Side-chain swaps in a minibinder against a bacterial glycosyltransferase

The target is a bacterial WecB/TagA/CpsF family glycosyltransferase.

Target sequence: MGQVRGEDDRGLPRSPGAGSSPFVSRPERVNVLGVGVSLVNMDRALDEIDRLIRAGNRTYVCVCSVHGVMECQRSDELRRIFNSAGMVTPDGMPLVWLARGRDKDVTRVYGPDLMLAEFRRSITAGHRHFLYGGGPGVSNRLAAAMRERFPGLNVAGTLEPPFAPLDQLTSPETAAAINSTHADIVWVGISSPKQERWMATMRPLLEAPVLIGVGAAFDFHSGMVRQAPRWMQRSGLEWLFRLITEPRRLWRRYLVNNPWFVWALALQRLGIRRYELEP

Starting binder: MRRFDYERWLFFALRLLLAFARFIQRRFYDDDDDDAPNVDDLRDYARSYRRRRRYYYRNGYYDDRDDYLDDYYDYDYDDDFYYFFFIFFFRRRR

Co-folded model of the target and the binder:
């Protein structure tokens, strides 16, 4: 009697980003400009997802890039969403480099790779997957491609959302459709930060233990988007190709926003400016 | 007119990219002959990339802030910007 059940399972308020539960050790986080990025590698991320499913915690996972961090600088609401996530994986190499200053075993947890690695594990674990996202025909092609690649994979359903404002995508009808499949993981493949807002809004309506926002993974693994030539990927030149082909859209990102990230990070590391996890 | 000038600039810039990729491969990667930078791969990728962008644009798969839908693919590759810098100035591998 008088055991650890003295801890309150009723969900007593705790500070967002506290980073631990009394029952299960959670990955620690590093503060990157007010966003708590989880200290994980792929194996740790997969283990944490499995733990979250077994525990029945209704949470979501953000795959976090530098862009995601910088969008959080422009919105306290979005920063709360990221910091309330069950896990915030380091999708960007700058986030990995920062995290490795605290834990040398951190590696990149890239959304498309996370999806494949989780699918591989889930064959034996028997997890049920729901695929929400993508453009016309994308989620169905993804399901077909993944069932072929991973025999025995349980894709319990797919839903292709219309391209519409968030409030049209977060209906109880959508939740009922997803819940009817009894999925363990709902994969969300729409744009960031829209997908993170979708997950936060839908979280109380969805019964699935884990939601994971993976962005472009749907297009990549469905075969709808041709990957860059291997030589371009190995050279690290895909960003330059994109800048050359769409200079009006992307010049601000590479010449202003990305340097701004570096500057803001320097200010945080030197203690000149403080970035709080809670707005 | 303006479209014509853009295509000439694009072609020139992509050929400079190809030359740079060949330089990088000779300087830092010297083992994969099957992956040599070539103009056919570049042309095919550029065609596929632009076709995809046109398809999404024509079918209304962008919102009032057009950069949301179009930018989620960019998230996967923005970090190559920083990685590229480190390749030239800091060796990441032994």

Every structure and outcome here comes from computed predictions, not from measurement.

Trial 1. Incorporating p.Asp41Arg + p.Asp74Tyr into the starting binder is predicted to reduce affinity sharply. In binder helix 2, Asp41 hydrogen-bonds to target Trp231, whereas arginine finds no lasting partner. In helix 3, Asp74 forms salt bridges with target Arg242, Arg249 and Arg253, while uncharged tyrosine only rests against Leu250 and Arg253. Either loss could be responsible, and the start remains the running best.

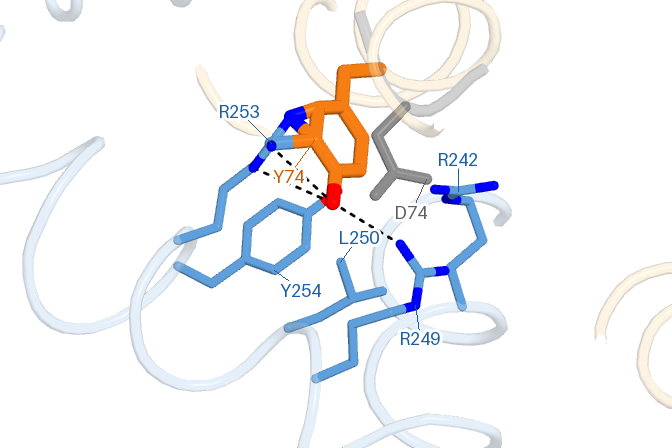
The p.Asp74Tyr swap near target Arg242, Arg249 and Arg253, with the old side chain gray, the new one orange and target residues blue. Each close-up shows one of several predicted models, with close polar atoms joined by dashes; the text counts only contacts that most of the models share.

Trial 2. What p.Phe20Ile + p.Arg52Ala + p.Asp78Asn + p.Tyr83Gln produces is tighter predicted binding. Binder Ala52 removes a positive charge near target Arg242, and Gln83 hydrogen-bonds to the target backbone at Gln233 and Arg234, where tyrosine only grazed Trp97. Binder position 20 still meets target Leu237, while 78 surrenders its salt bridge to Arg253. Less repulsion and new hydrogen bonds may outweigh that loss. All four swaps carry forward.

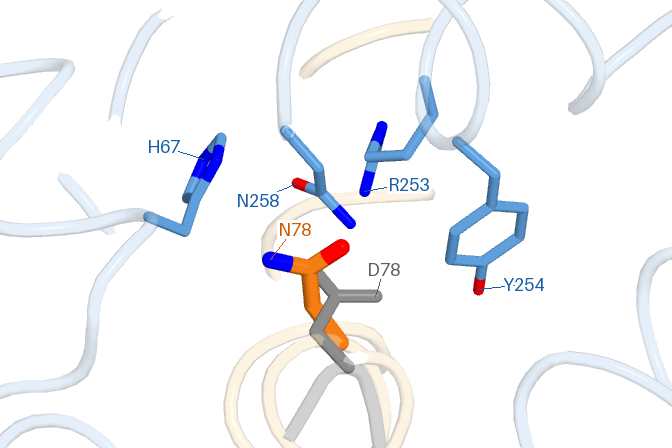
The p.Asp78Asn swap near target His67, Arg253, Tyr254 and Asn258.

Trial 3. Think of p.Leu10Val + p.Asp70Glu + p.Tyr73Asp + p.Asp74Ser as roughly neutral for modelled binding. The shorter binder Val10 scarcely reaches target Ile244. Binder positions 70 and 74 lose their salt bridges, but Asp73 now pairs with the same target arginines, plausibly compensating. The running best stands.

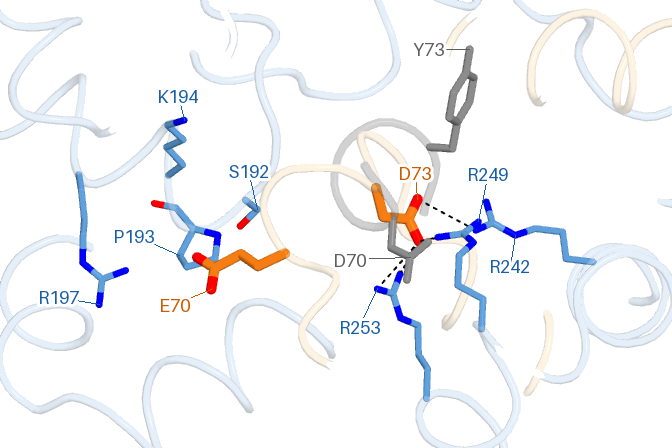
The p.Asp70Glu + p.Tyr73Asp swaps near target Ser192, Arg242, Arg249 and Arg253, with the old binder overlaid on the new pose.

Trial 4. Our calculations indicate that p.Leu42Met + p.Tyr61Phe is about neutral toward complex formation. Binder Met42 keeps target Phe241 and adds Trp231. In a binder loop, Phe61 retains tyrosine's contacts with target Gly135, Pro136 and Phe163 and adds Pro162, suggesting the hydroxyl is dispensable. Neither swap is kept.

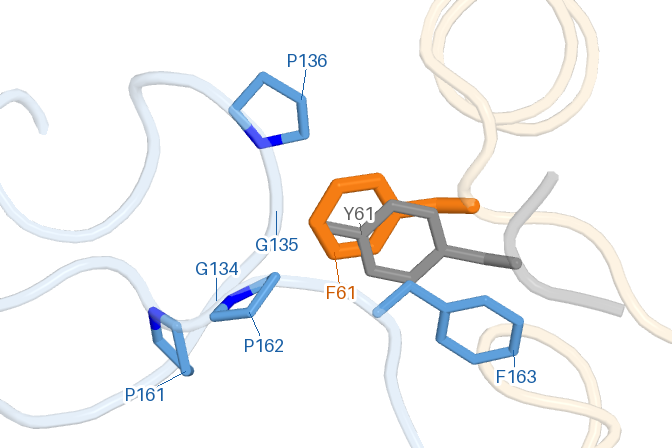
The p.Tyr61Phe swap near target Gly135, Pro136, Pro162 and Phe163.

Trial 5. Given p.Ala21Ile + p.Ile87Phe, the variant is expected to fall far short of the running best in binding. Binder Ile21 reaches target Leu237 as well as Trp231, but its helix 1 neighbors Leu14, Leu17 and Ile20 lose contacts, perhaps displaced by its bulk. Binder position 87 also lets go of target Ser235, so the cause is unresolved. Both swaps are dropped.

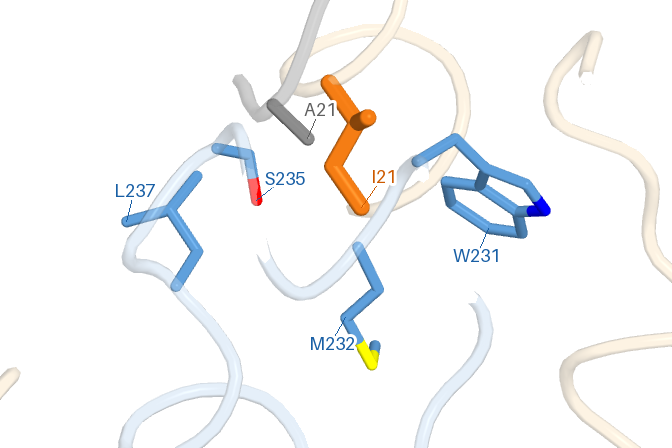
The p.Ala21Ile swap near target Trp231 and Leu237.

Trial 6. Incorporating p.Ser48Asn + p.Asp80Ser is predicted to boost affinity. Binder Asn48 hydrogen-bonds to the backbone of target Arg226, just as serine does. Binder Ser80 keeps a hydrogen bond to the backbone of target Trp239 while removing a negative charge beside Glu238, which probably eases repulsion. Both swaps join the running best.

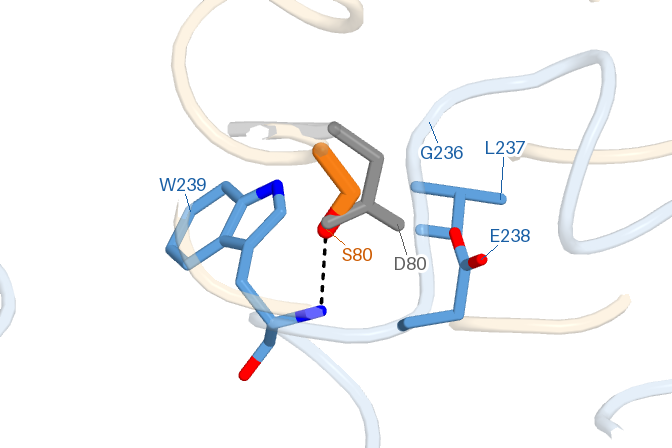
The p.Asp80Ser swap near target Gly236, Glu238 and Trp239.

Trial 7. What p.Tyr6Ser + p.Leu17Ile + p.Asn59Trp + p.Phe84Asn produces is much weaker computed binding. Binder Leu17 touches target Trp231, Leu240, Phe241 and Ile244; isoleucine, branching nearer the backbone, keeps only Phe241. Binder Asn84 gains a backbone hydrogen bond but loses the ring's packing against target Leu237 and Trp239. Binder Ser6 loses the hydrogen bond to target Thr245, while position 59 stays on Pro136. Thinner hydrophobic packing is a likely cause, and the set is discarded.

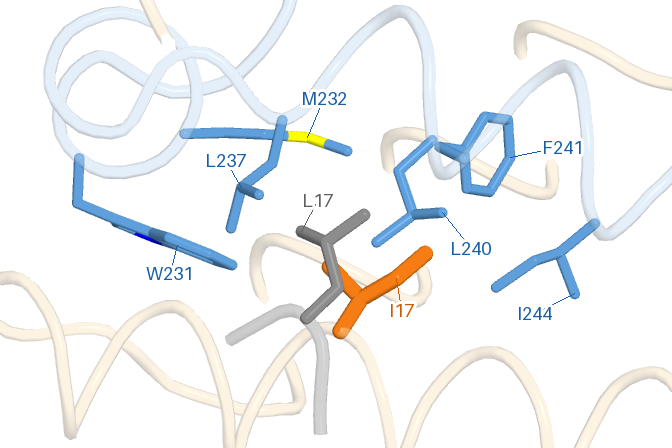
The p.Leu17Ile swap near target Trp231, Leu240, Phe241 and Ile244.

Trial 8. Think of p.Tyr55Phe + p.Tyr77Ala + p.Tyr82Val as an upgrade to predicted binding. Binder Phe55 stays against target Pro136 and Met224, and Val82 against target Val66, Pro94 and Phe261, each giving up a backbone hydrogen bond. Binder Ala77 trades target Glu238 and Arg242 for Trp239 and Tyr254. Less bulk may let helix 3 settle, though the contacts offer no clear explanation. All three swaps are kept.

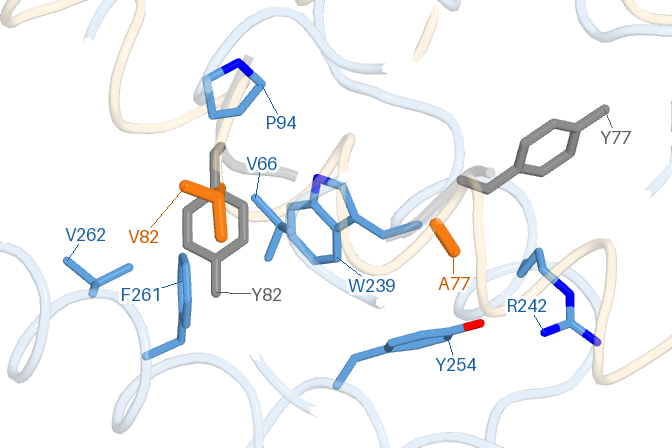
The p.Tyr82Val + p.Tyr77Ala swaps near target Val66, Pro94, Trp239, Tyr254 and Phe261.

Trial 9. Our calculations indicate that p.Asp70Tyr + p.Arg91Phe disfavors complex formation. In the running best, binder Asp70 forms salt bridges with target Arg242, Arg249 and Arg253. Tyrosine instead hydrogen-bonds to target Glu246 and leans on Arg249, probably a poor exchange. In the binder's tail, position 91 also loses target Trp97. Neither swap is adopted.

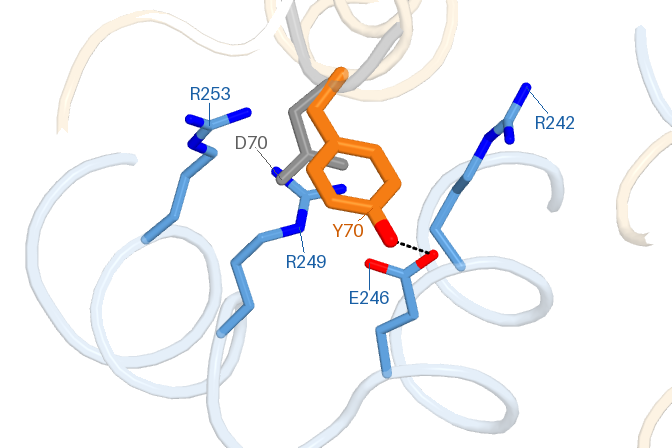
The p.Asp70Tyr swap near target Arg242, Glu246, Arg249 and Arg253.

Trial 10. Given p.Asp70Tyr + p.Val82Tyr, the variant is expected to bind less well than the running best. Binder Tyr82 keeps valine's partners and adds a hydrogen bond to target Asn258, while binder Tyr70 again forfeits the salt bridges. The repeated setback points toward the missing charge, although that swap is never tested alone. The pair is set aside.

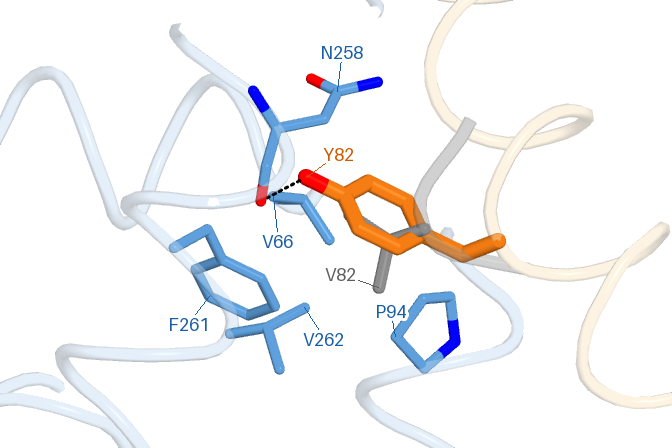
The p.Val82Tyr swap near target Val66, Pro94, Asn258 and Phe261.

Trial 11. Incorporating p.Ala21Gly + p.Asp76Tyr + p.Val82Tyr is predicted to leave affinity about unchanged. Binder Gly21 only brushes target Trp231, where alanine packs. Binder Tyr76 trades a hydrogen bond to target Tyr110 for packing with Tyr110, Ala216 and Phe220, and removes a like charge near Glu238. Binder Tyr82 again reaches target Asn258. Gains and losses may cancel, and nothing carries forward.

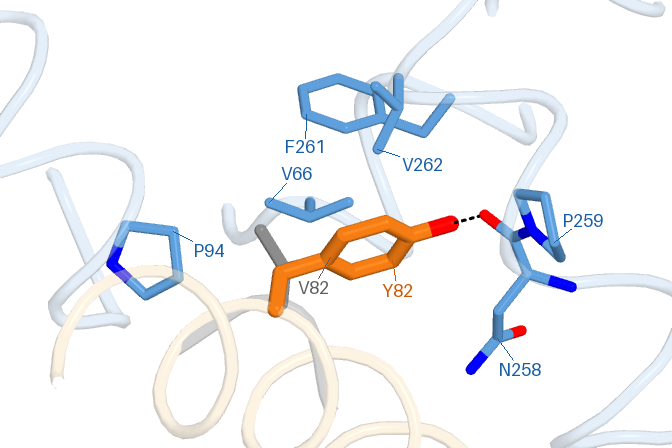
The p.Val82Tyr swap near target Val66, Pro94, Asn258 and Val262.

Trial 12. What p.Arg53Tyr + p.Tyr72Asn produces is essentially unaltered modelled binding. Binder Tyr53 gives up a salt bridge to target Glu246 but hydrogen-bonds to Arg242 and Arg249, which arginine would repel. That may offset the shrinkage at binder position 72, which loses hydrogen bonds to target Gly189 and Asp219 and retains only Ala216. The running best stays.

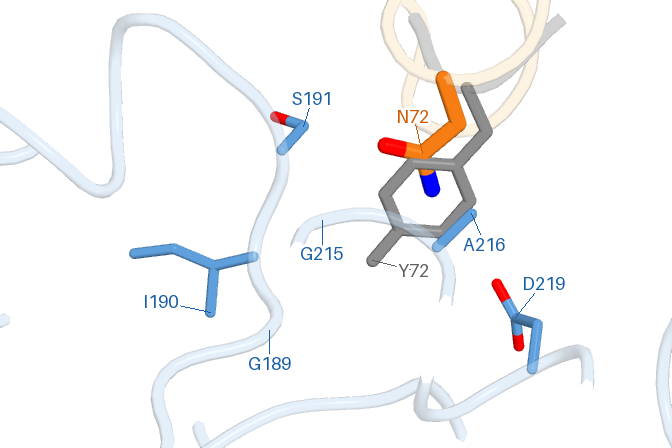
The p.Tyr72Asn swap near target Gly189, Ala216 and Asp219.

Trial 13. Think of p.Tyr72Asn + p.Tyr75Glu as making little difference to predicted binding. Binder Asn72 keeps the hydrogen bond to target Asp219 this time. Binder Glu75 exchanges a hydrogen bond with target Asp91 for one with the Ser192 backbone, and brings a like charge near Asp91. Why this costs so little is unclear from the contacts. Neither swap is retained.

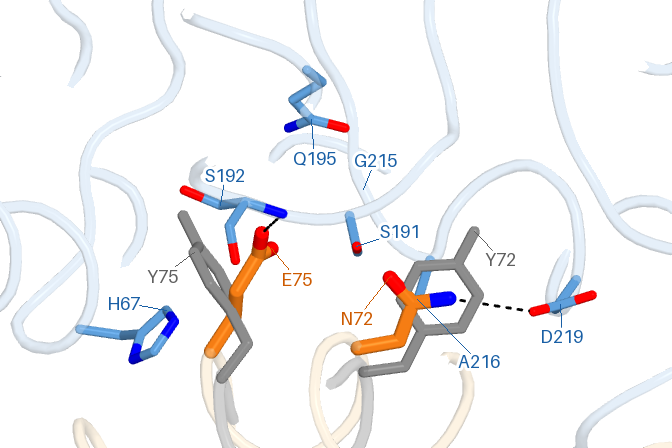
The p.Tyr75Glu + p.Tyr72Asn swaps near target His67, Ser192, Ala216 and Asp219.

Trial 14. Our calculations indicate that p.Tyr68Gln + p.Tyr72Ser works against complex formation. Both binder tyrosines hydrogen-bond to target Asp219, and neither replacement does. Binder Gln68 also leaves target Gly135 and Phe163. Since variants with asparagine at 72 hold level, losing Tyr68, or both rings together, may be what matters. The swaps are rejected.

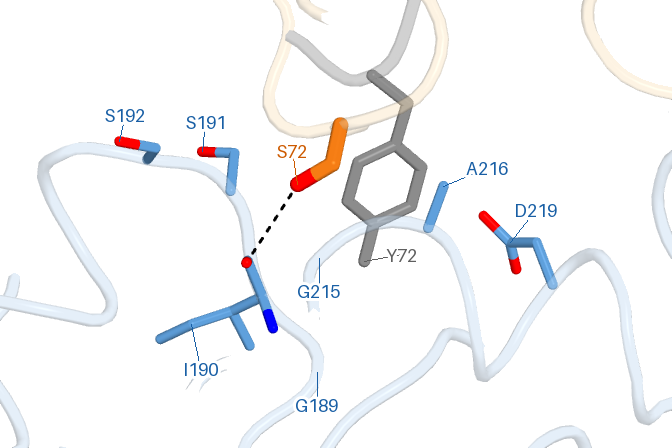
The p.Tyr72Ser swap near target Gly215, Ala216 and Asp219.

The overall best combines the swaps from trials 2, 6 and 8, and is predicted to bind far better than the start.

Final binder: MRRFDYERWLFFALRLLLAIARFIQRRFYDDDDDDAPNVDDLRDYARNYRRARRFYYRNGYYDDRDDYLDDYYDYDANDSFVQFFFIFFFRRRR

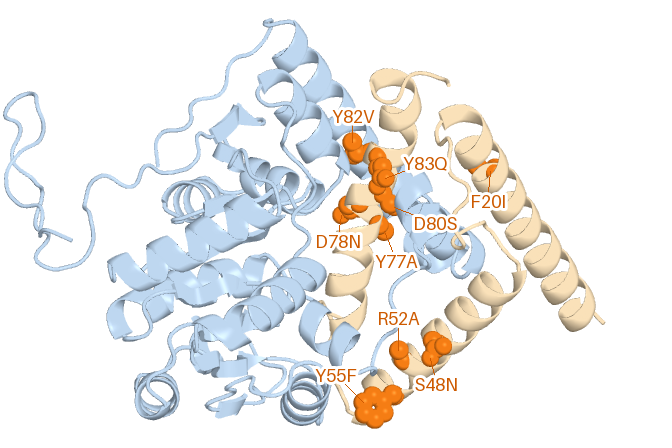
The final complex, with the target pale blue, the binder pale orange and side chains that differ from the start as orange spheres.

The predictions favor hydrophobic binder side chains at 10, 14, 17 and 84 against the target surface from Trp231 to Ile244, with leucine at 17 and a small residue at 21. They favor aspartates around binder positions 70 to 74, facing target Arg242, Arg249 and Arg253, and hydrogen-bond donors at 68 and 72 for target Asp219. The preferred binder also has uncharged residues at 52 and 80, glutamine at 83 and compact side chains at 77 and 82, although tyrosine at 82 appears tolerable.

Because the swaps come in groups, each preference is an inference. On that footing, avoid crowding helix 1, stripping its hydrophobic contacts, removing a carboxylate from the target's arginine cluster without a replacement, or shrinking binder Tyr68 and Tyr72 together.